User: A glycine, with no side chain to cover its backbone, sits between two leucines in the site I am looking at on a bacterial XRE family transcriptional regulator. The binder is a nanobody, and both chains are numbered sequentially, without an antibody scheme.

Target: MPGPRTGGKEGFRGLRPVSGKEAEKIKVEPNNVRKIREGLLMSKAELARRAKLSVLTIDRVEKGMACRMDTKRKIILSLGLALSDRDKVFRD

Starting nanobody: QVQLVETGGGLVQPGGSLKLSCAASGSTSGIDAMGWYRQAPGKQRELVATMNPDGIILSEDSVKGRFTISRDNAKNTVYLQMNSLKPEDTAVYYCNAVVRIGGPRQYWGQGTQVTVSS

Here is the predicted structure of the unmutated complex.
Amino acid sequence: MPGPRTGGKEGFRGLRPVSGKEAEKIKVEPNNVRKIREGLLMSKAELARRAKLSVLTIDRVEKGMACRMDTKRKIILSLGLALSDRDKVFRD
Amino acid sequence: QVQLVETGGGLVQPGGSLKLSCAASGSTSGIDAMGWYRQAPGKQRELVATMNPDGIILSEDSVKGRFTISRDNAKNTVYLQMNSLKPEDTAVYYCNAVVRIGGPRQYWGQGTQVTVSS
């Protein structure tokens, strides 16, 4: 959790600017998609095309954002790996 | 729609060599990566090596320098030259192919037994 604001005086705790750090609470789960893709000399656009996913989806997955198992399957296969390699690609 | 047939397995002494072959037949349009996996008794199937059509290889660290994957794209055939074999290489070796036309799919062969025994 981003650090709580300092406790304040009683009564009025009105509108204080929220620090940009609360935007950083987005859960991420590290994975090896980018590392493997780059080792294959493959662009995000090429991986997206092979997986039949958007480039935005590939970018979000590489940043560790949650995705459905079907998305994970498509990515694993599109990297040229078998589904049995899931743990090498996704650490979940 | 894609059938994979492995050959070349057998019994060999430690330090020996084997060459595995896997030929793909059927609807082979759109085959992308081809490669080898192995499964020892009581273990999960694990990657040995895979190669994309452009020749880029992913391989397990434990076999680097001993195993060489190669591929004949015109014949839809992948090979695994295994040198300096060790008892821990004993496993069923499976061919895998990834096909990307119509969305990514994978196919497995039936496997070929490799036994390295002193």
């Amino acid at each position: 959790m981003p650090g709580p604001r300092t406790g304040g005086k009683e009564g009025f705790r009105g509108l204080r600017p929220v620090s940009g750090k609360e935007a950083e609470k987005i859960k991420v789960e590290p994975n090896n998609v980018r590392k493997i893709r780059e080792g294959l000399l493959m662009s995000k656009a090429e991986l997206a095309r092979r997986a039949k996913l958007s480039v935005l989806t590939i970018d979000r997955v590489e940043k560790g954002m949650a995705c459905r198992m079907d998305t994970k399957r498509k990515i694993i296969l599109s990297l040229g790996l078998a589904l049995s390699d899931r743990d090498k690609v996704f650490r979940d | 729609q894609v059938q994979l047939v492995e050959t070349g397995g057998g019994l060999v002494q430690p330090g020996g060599s084997l060459k595995l072959s896997c030929a793909a037949s059927g609807s082979t349009s759109g085959i992308d990566a081809m490669g080898w996996y192995r499964q020892a008794p009581g273990k999960q199937r694990e990657l040995v090596a895979t190669m994309n059509p452009d020749g880029i290889i992913l391989s397990e660290d434990s076999v680097k320098g001993r195993f060489t994957i190669s591929r004949d794209n015109a014949k839809n055939t992948v090979y695994l030259q295994m040198n300096s074999l060790k008892p821990e290489d004993t496993a069923v070796y499976y061919c895998n192919a990834v096909v990307r036309i119509g969305g990514p799919r994978q196919y497995w062969g039936q496997g070929t037994q490799v036994t390295v025994s002193s």

How do they meet?

Reply: All structures and binding effects here come from a prediction model, with no laboratory measurement behind them. That glycine is the target's Gly80, in a loop that the nanobody meets with all three CDRs and part of its framework. Framework Tyr37, for example, hydrogen-bonds to the target's Asp85 and the backbone of its Ala82. CDR2 reaches the target's Leu40 and Leu41, and CDR3 lies against its Leu77.

User: Every mutation is in the nanobody, and each step builds on the running best. What do L58F, R105W and Q106Y do? Leu58 touches the target's Leu40 and Leu81, and Arg105 grazes its Leu77. Gln106 contacts the target's Leu77, Ala82 and Leu83, hydrogen-bonding to the Leu83 backbone.

Reply: Predicted binding is much weaker, and the starting design stays. No reliable pose emerges. Three new aromatic rings may crowd the interface, but none can be singled out.

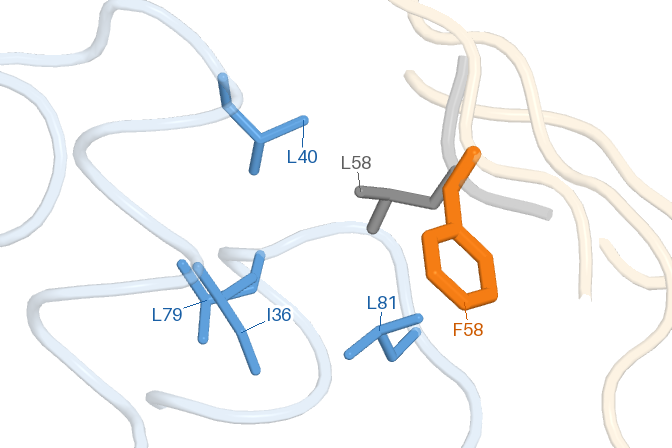
L58F is overlaid on the earlier pose near Ile36, Leu40, Leu79 and Leu81, with the old side chain gray, the new one orange and target residues blue. The close-ups each come from a single predicted structure, whose polar contacts are dashed; the text goes by what most predictions agree on, which may be fewer bonds.

User: What about D32L? Asp32, in CDR1, forms a salt bridge with the target's Arg50.

Reply: It is far superior by the score and becomes the running best. Leu32 rests against Arg50, and the nanobody's Arg100 gains a hydrogen bond to the backbone of the target's Arg49. Arginine has a hydrocarbon stem beneath its charged tip, and covering that may be worth more than a salt bridge that competes with water.

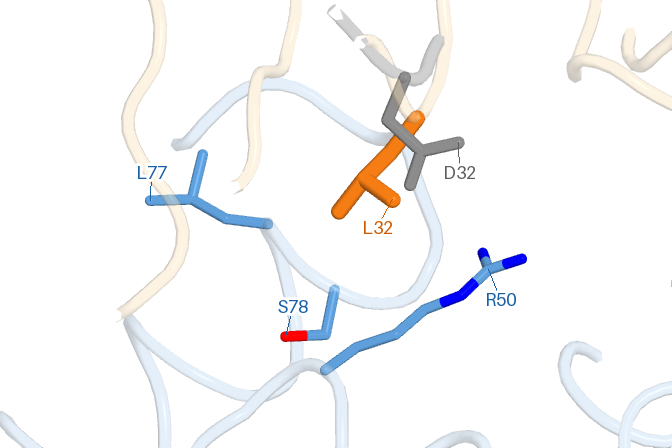
D32L is shown with the target's Arg50, Leu77 and Ser78.

User: And R100M? Besides that hydrogen bond, Arg100 in CDR3 lies against the target's Arg50.

Reply: This ranks much worse and is dropped. The nanobody docks differently, with Met100 against the target's Lys88. The lost hydrogen bond may have helped hold the pose in this sequence.

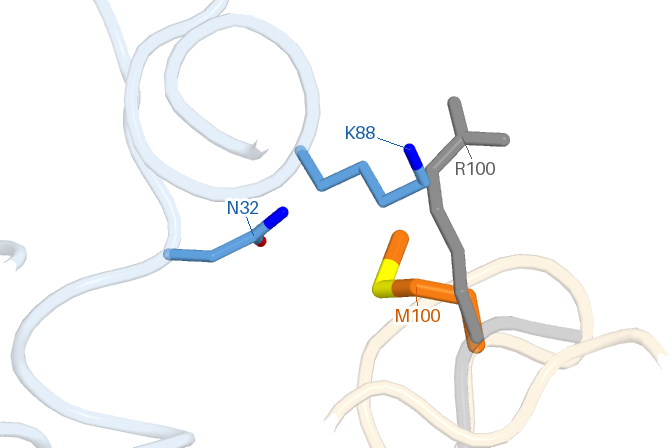
R100M is shown with the target's Asn32 and Lys88, the old binder overlaid on the new pose.

User: Suppose R100M comes with N52F and Q106E. Asn52, in CDR2, only brushes the target's Leu40, while Gln106 touches its Leu77 and Leu83 and bonds to the Leu83 backbone.

Reply: Predicted binding is improved, and all three enter the running best. Phe52 covers the target's Leu40 and Gly80, Met100 stays beside Arg50, and Glu106 keeps the glutamine's contacts. The nanobody's Leu32 and Pro104 pick up the target's Ser78, though Leu58 loses its packing. A ring plausibly suits the nonpolar surface beside a glycine, but the credit belongs to the set. The effect of R100M evidently depends on the mutations around it.

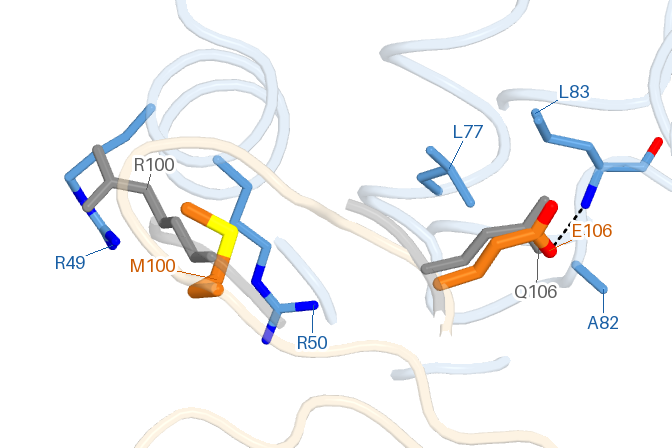
Q106E and R100M are shown with the target's Arg49, Arg50, Leu77, Ala82 and Leu83.

User: How do F52Y, P104F and E106M fare? Phe52 and Glu106 sit as you describe, and Pro104, in CDR3, touches the target's Leu77 and Ser78.

Reply: They are predicted to impair binding severely and are discarded. With no dependable pose, the cause is open. Methionine cannot make glutamate's side-chain hydrogen bonds, and removing proline may loosen the loop.

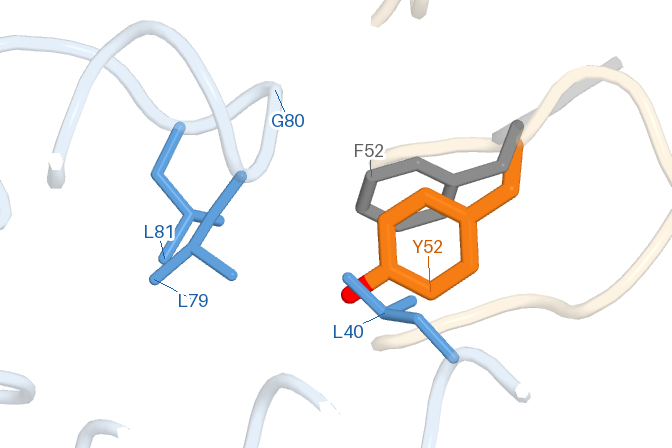
F52Y is overlaid on the earlier pose near the target's Leu40, Leu79, Gly80 and Leu81.

User: What happens with A33Q? Ala33, in CDR1, sits against the target's Gly80.

Reply: The variant is far inferior by the score, so alanine stays. Gln33 still touches Gly80 and adds a hydrogen bond to the backbone of the target's Leu77. Other contacts rearrange, however: the nanobody's Val98 leaves Gly80, and Leu32 and Pro104 leave Ser78. The longer side chain probably disturbs a close fit, at a cost the new bond cannot repay.

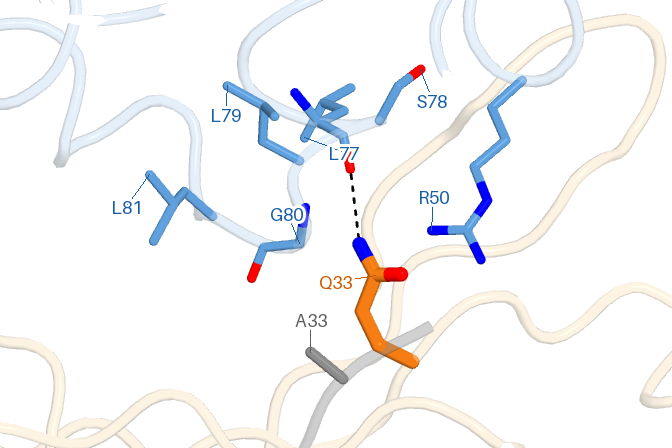
A33Q is shown with the target's Arg50 and residues Leu77 through Leu81.

User: And A33V with G102R and G103R? Ala33 rests on Gly80, and both CDR3 glycines just skim the target's Lys52.

Reply: Predicted binding is greatly reduced, and nothing is kept. Val33 touches Gly80, but the pose shifts and Val98 again loses that contact. Arg102 only skims Lys52, and Arg103 finds no lasting partner. Valine's extra bulk or added positive charge near a lysine could be responsible.

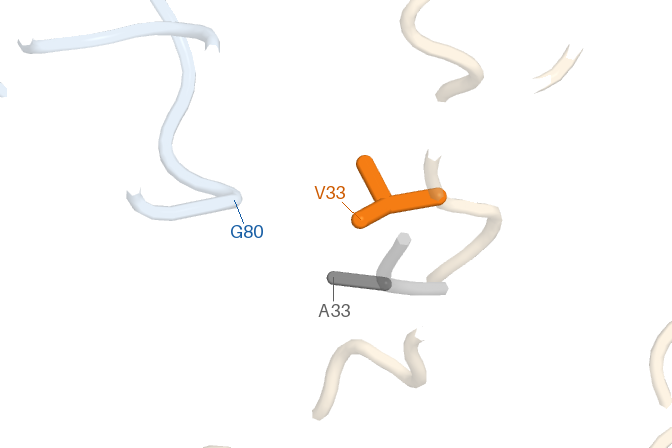
A33V is shown with the target's Gly80.

User: What of F52W, I56W and G102E? Phe52 covers the target's Leu40 and Gly80, Ile56 in CDR2 touches its Leu40 and Leu41, and Gly102 is just within reach of its Lys52.

Reply: The combination ranks worse and is set aside. Trp52 contacts the target's Leu40 and Leu81 and hydrogen-bonds to its Leu79 backbone, while Glu102 makes a backbone hydrogen bond with Lys52. But Trp56 touches only Leu40, and the nanobody's Tyr37 loses its bond to Ala82. The large rings may nudge the framework out of position.

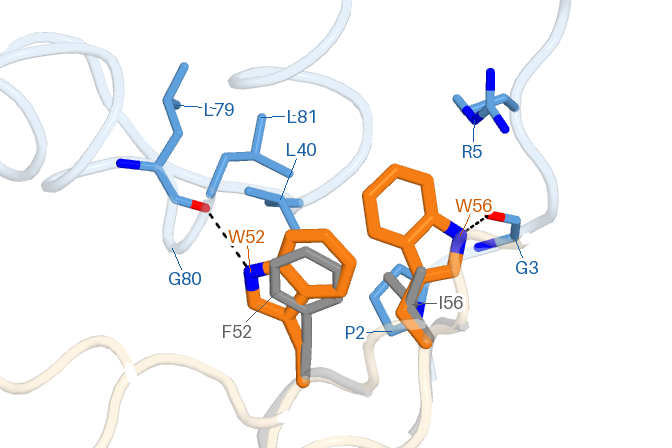
F52W and I56W are shown with the target's Leu40, Leu79, Gly80 and Leu81, the old binder overlaid on the new pose.

User: How about G30N, D54F and L58F? Gly30 has no stable contact, Asp54 grazes the target's Leu40, and Leu58 now only brushes its Leu81.

Reply: Predicted binding is stronger, making this the running best. Phe54 meets the target's Leu41, Phe58 lies on its Ile36 and Leu40, and Phe52 extends to its Leu81. Asn30 has no regular partner. Fuller coverage of this hydrophobic patch by CDR2 likely outweighs the loss of a salt bridge between the nanobody's Glu60 and the target's Lys88, though no mutation is isolated. L58F also appears in the first step, so that result is no verdict on it alone.

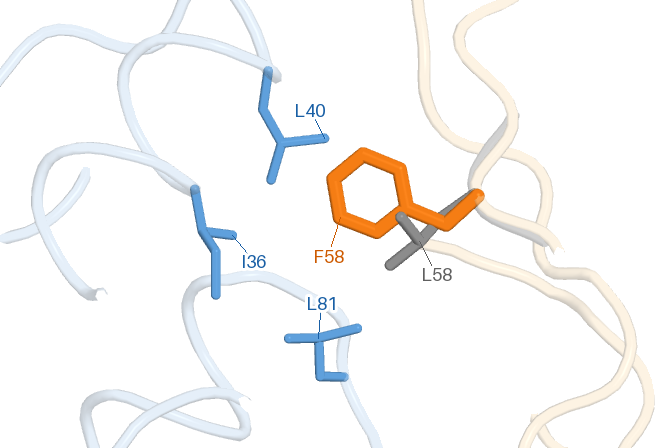
L58F is shown with the target's Ile36, Leu40 and Leu81.

User: What do F52W, I56F and G103N do? Phe52 touches the target's Leu40, Gly80 and Leu81, Ile56 its Leu40 and Leu41, and Gly103 hardly reaches its Lys52.

Reply: They are inferior by the score and are not carried forward. Trp52 again bonds to the Leu79 backbone while giving up Gly80. Phe56 keeps both leucines and Asn103 contacts Lys52, but the nanobody's Phe58 loses Ile36 and Leu40. Bigger side chains in CDR2 may be competing for the same small patch.

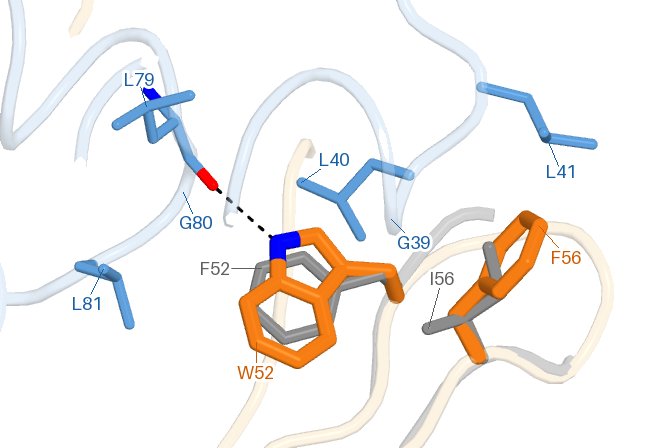
F52W and I56F are shown with the target's Gly39, Leu40, Leu41, Leu79, Gly80 and Leu81.

User: And F52T, F58L and E106Q? Phe52 has those same three partners, Phe58 covers the target's Ile36 and Leu40, and Glu106 touches its Leu77 and bonds to its Leu83 backbone.

Reply: Predicted binding is reduced, so the running best stands. Thr52 scarcely reaches Leu40, and Leu58 moves to the target's Leu81 and Lys88. Gln106 reproduces the glutamate's contacts, which suggests that losing the two rings is the main cost.

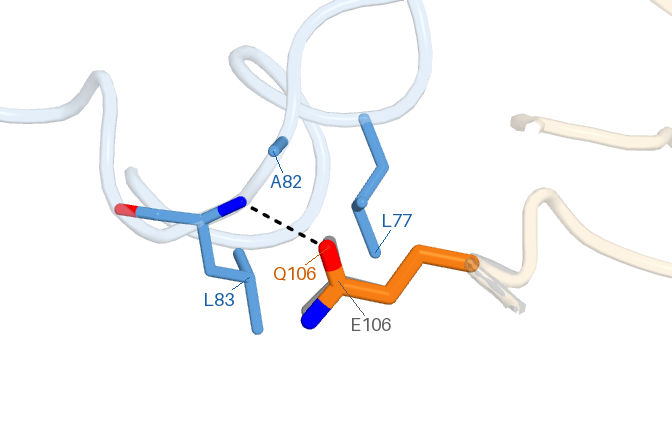
E106Q is shown with the target's Leu77, Ala82 and Leu83.

User: What does A33P do where Ala33 meets the target's Gly80?

Reply: It ranks far worse, yields no trustworthy pose, and is dropped. Proline is fairly small, but its ring removes the backbone NH and restricts the chain's shape. Together with the glutamine result, this suggests the position tolerates little change in bulk or geometry.

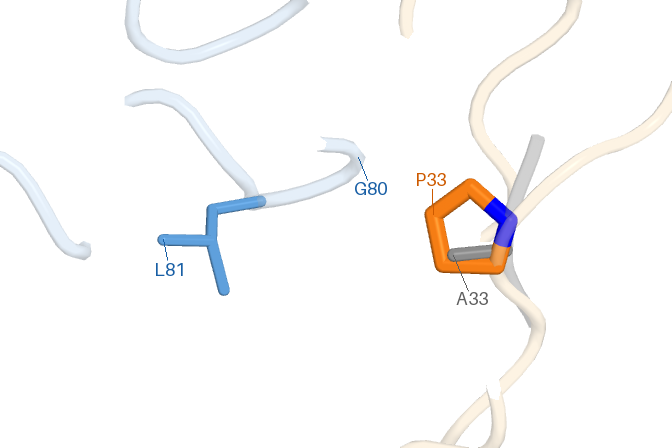
A33P is overlaid on the earlier pose near the target's Gly80 and Leu81.

User: How do A33V, I56V and F58Y compare? Ala33 touches the target's Gly80, Ile56 its Leu40 and Leu41, and Phe58 its Ile36 and Leu40.

Reply: Predicted binding is far weaker, and none is retained. The model settles on no convincing arrangement. Crowding at position 33 would fit the other results there, but the shorter side chain at 56 or the hydroxyl at 58 could also contribute.

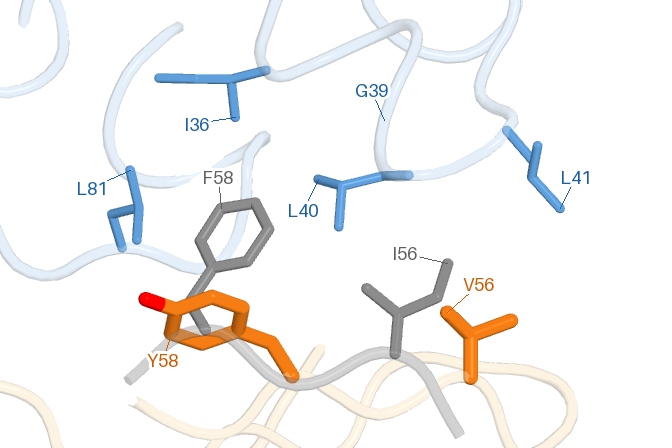
F58Y and I56V are shown with the target's Ile36, Gly39, Leu40, Leu41 and Leu81.

User: What about G102W, P104T and E106S? Gly102 skims the target's Lys52, Pro104 rests on its Leu77 and Ser78, and Glu106 contacts its Leu77 and Leu83.

Reply: These are predicted to impair binding greatly, and the running best remains. The nanobody adopts another pose, with Thr104 hydrogen-bonded to the target's Glu38, Ser106 grazing its Leu41, and Trp102 lacking a steady partner. Replacing proline and shortening residue 106 may release CDR3 from Leu77 and Leu83.

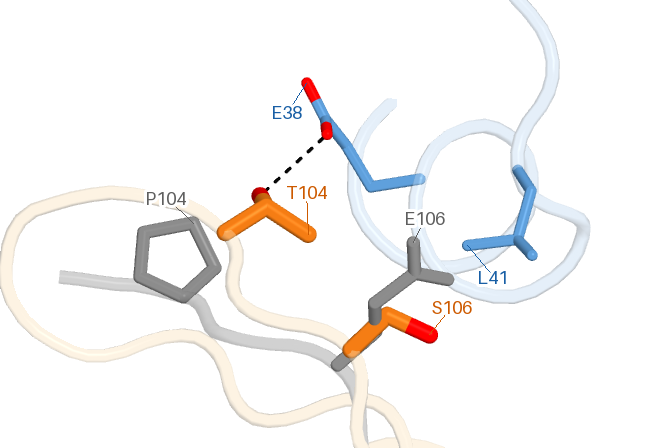
P104T and E106S are shown with the target's Glu38 and Leu41, the old binder overlaid on the new pose.

User: And L32F, I56S and P104H? Leu32 lies on the target's Arg50, Ile56 on its Leu40 and Leu41, and Pro104 on its Leu77 and Ser78.

Reply: The set is much inferior by the score and is discarded. There is no reliable pose to explain why, though serine and histidine both bring polar groups to positions that faced leucines.

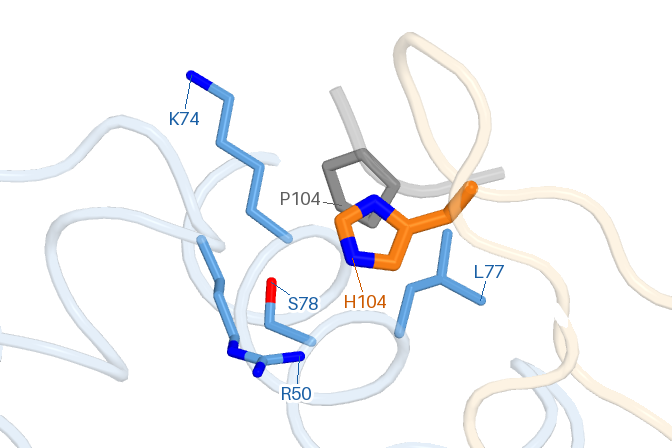
P104H is overlaid on the earlier pose near the target's Arg50, Lys74, Leu77 and Ser78.

User: What happens with L32Y, F58L and G103T? Leu32 touches the target's Arg50, Phe58 its Ile36 and Leu40, and Gly103 barely meets its Lys52.

Reply: This ranks worse and is not kept. Tyr32 spreads over the target's Met42, Arg50 and Gly80, but Leu58 holds only Leu40, Thr103 makes no lasting contact, and the nanobody's Val98 loses Leu77. The tyrosine's wider reach apparently fails to offset the packing lost elsewhere.

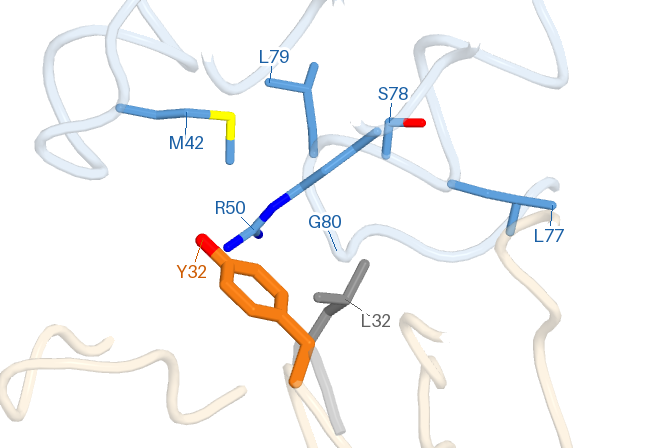
L32Y is shown with the target's Met42, Arg50 and residues Leu77 through Gly80.

User: Which design is best overall?

Reply: The one from step nine, carrying G30N, D32L, N52F, D54F, L58F, R100M and Q106E. It ranks far better than the start, and its interface is predicted with confidence.

Final nanobody: QVQLVETGGGLVQPGGSLKLSCAASGSTSNILAMGWYRQAPGKQRELVATMFPFGIIFSEDSVKGRFTISRDNAKNTVYLQMNSLKPEDTAVYYCNAVVMIGGPREYWGQGTQVTVSS

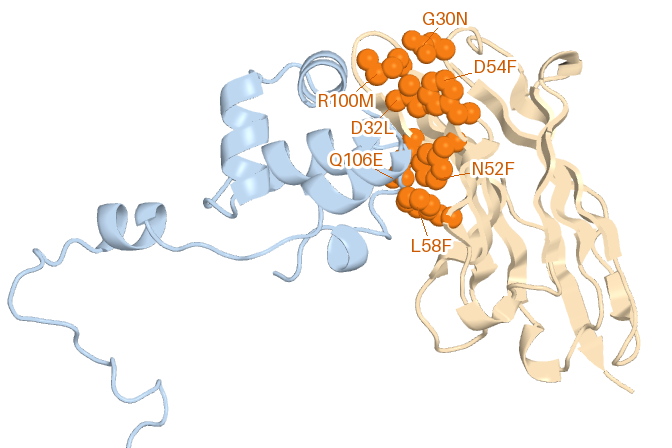
The final complex has the target in pale blue, the nanobody in pale orange and the changed side chains as orange spheres.

User: So what does this target want from a binder?

Reply: The predictions favor a close, largely hydrophobic fit around the target's Gly80, with small Ala33 and Val98 against it. They favor Leu32 over aspartate beside the target's Arg50, where Met100 also fits in the final combination. In CDR2, they favor phenylalanines at 52, 54 and 58 around Ile56, covering the target's Ile36, Leu40, Leu41 and Leu81, although that evidence comes from grouped mutations.

In CDR3, the favored designs keep Pro104 on the target's Leu77 and glutamate or glutamine at 106 bonding to its Leu83 backbone. Framework Tyr37 and Trp108 meet the target's Ala82 and are never varied.

The predictions argue most directly against replacing Ala33. More tentatively, they disfavor larger rings at 52 and 56, replacing Pro104 or the glycines at 102 and 103, and adding a hydrogen bond at the expense of neighboring packing.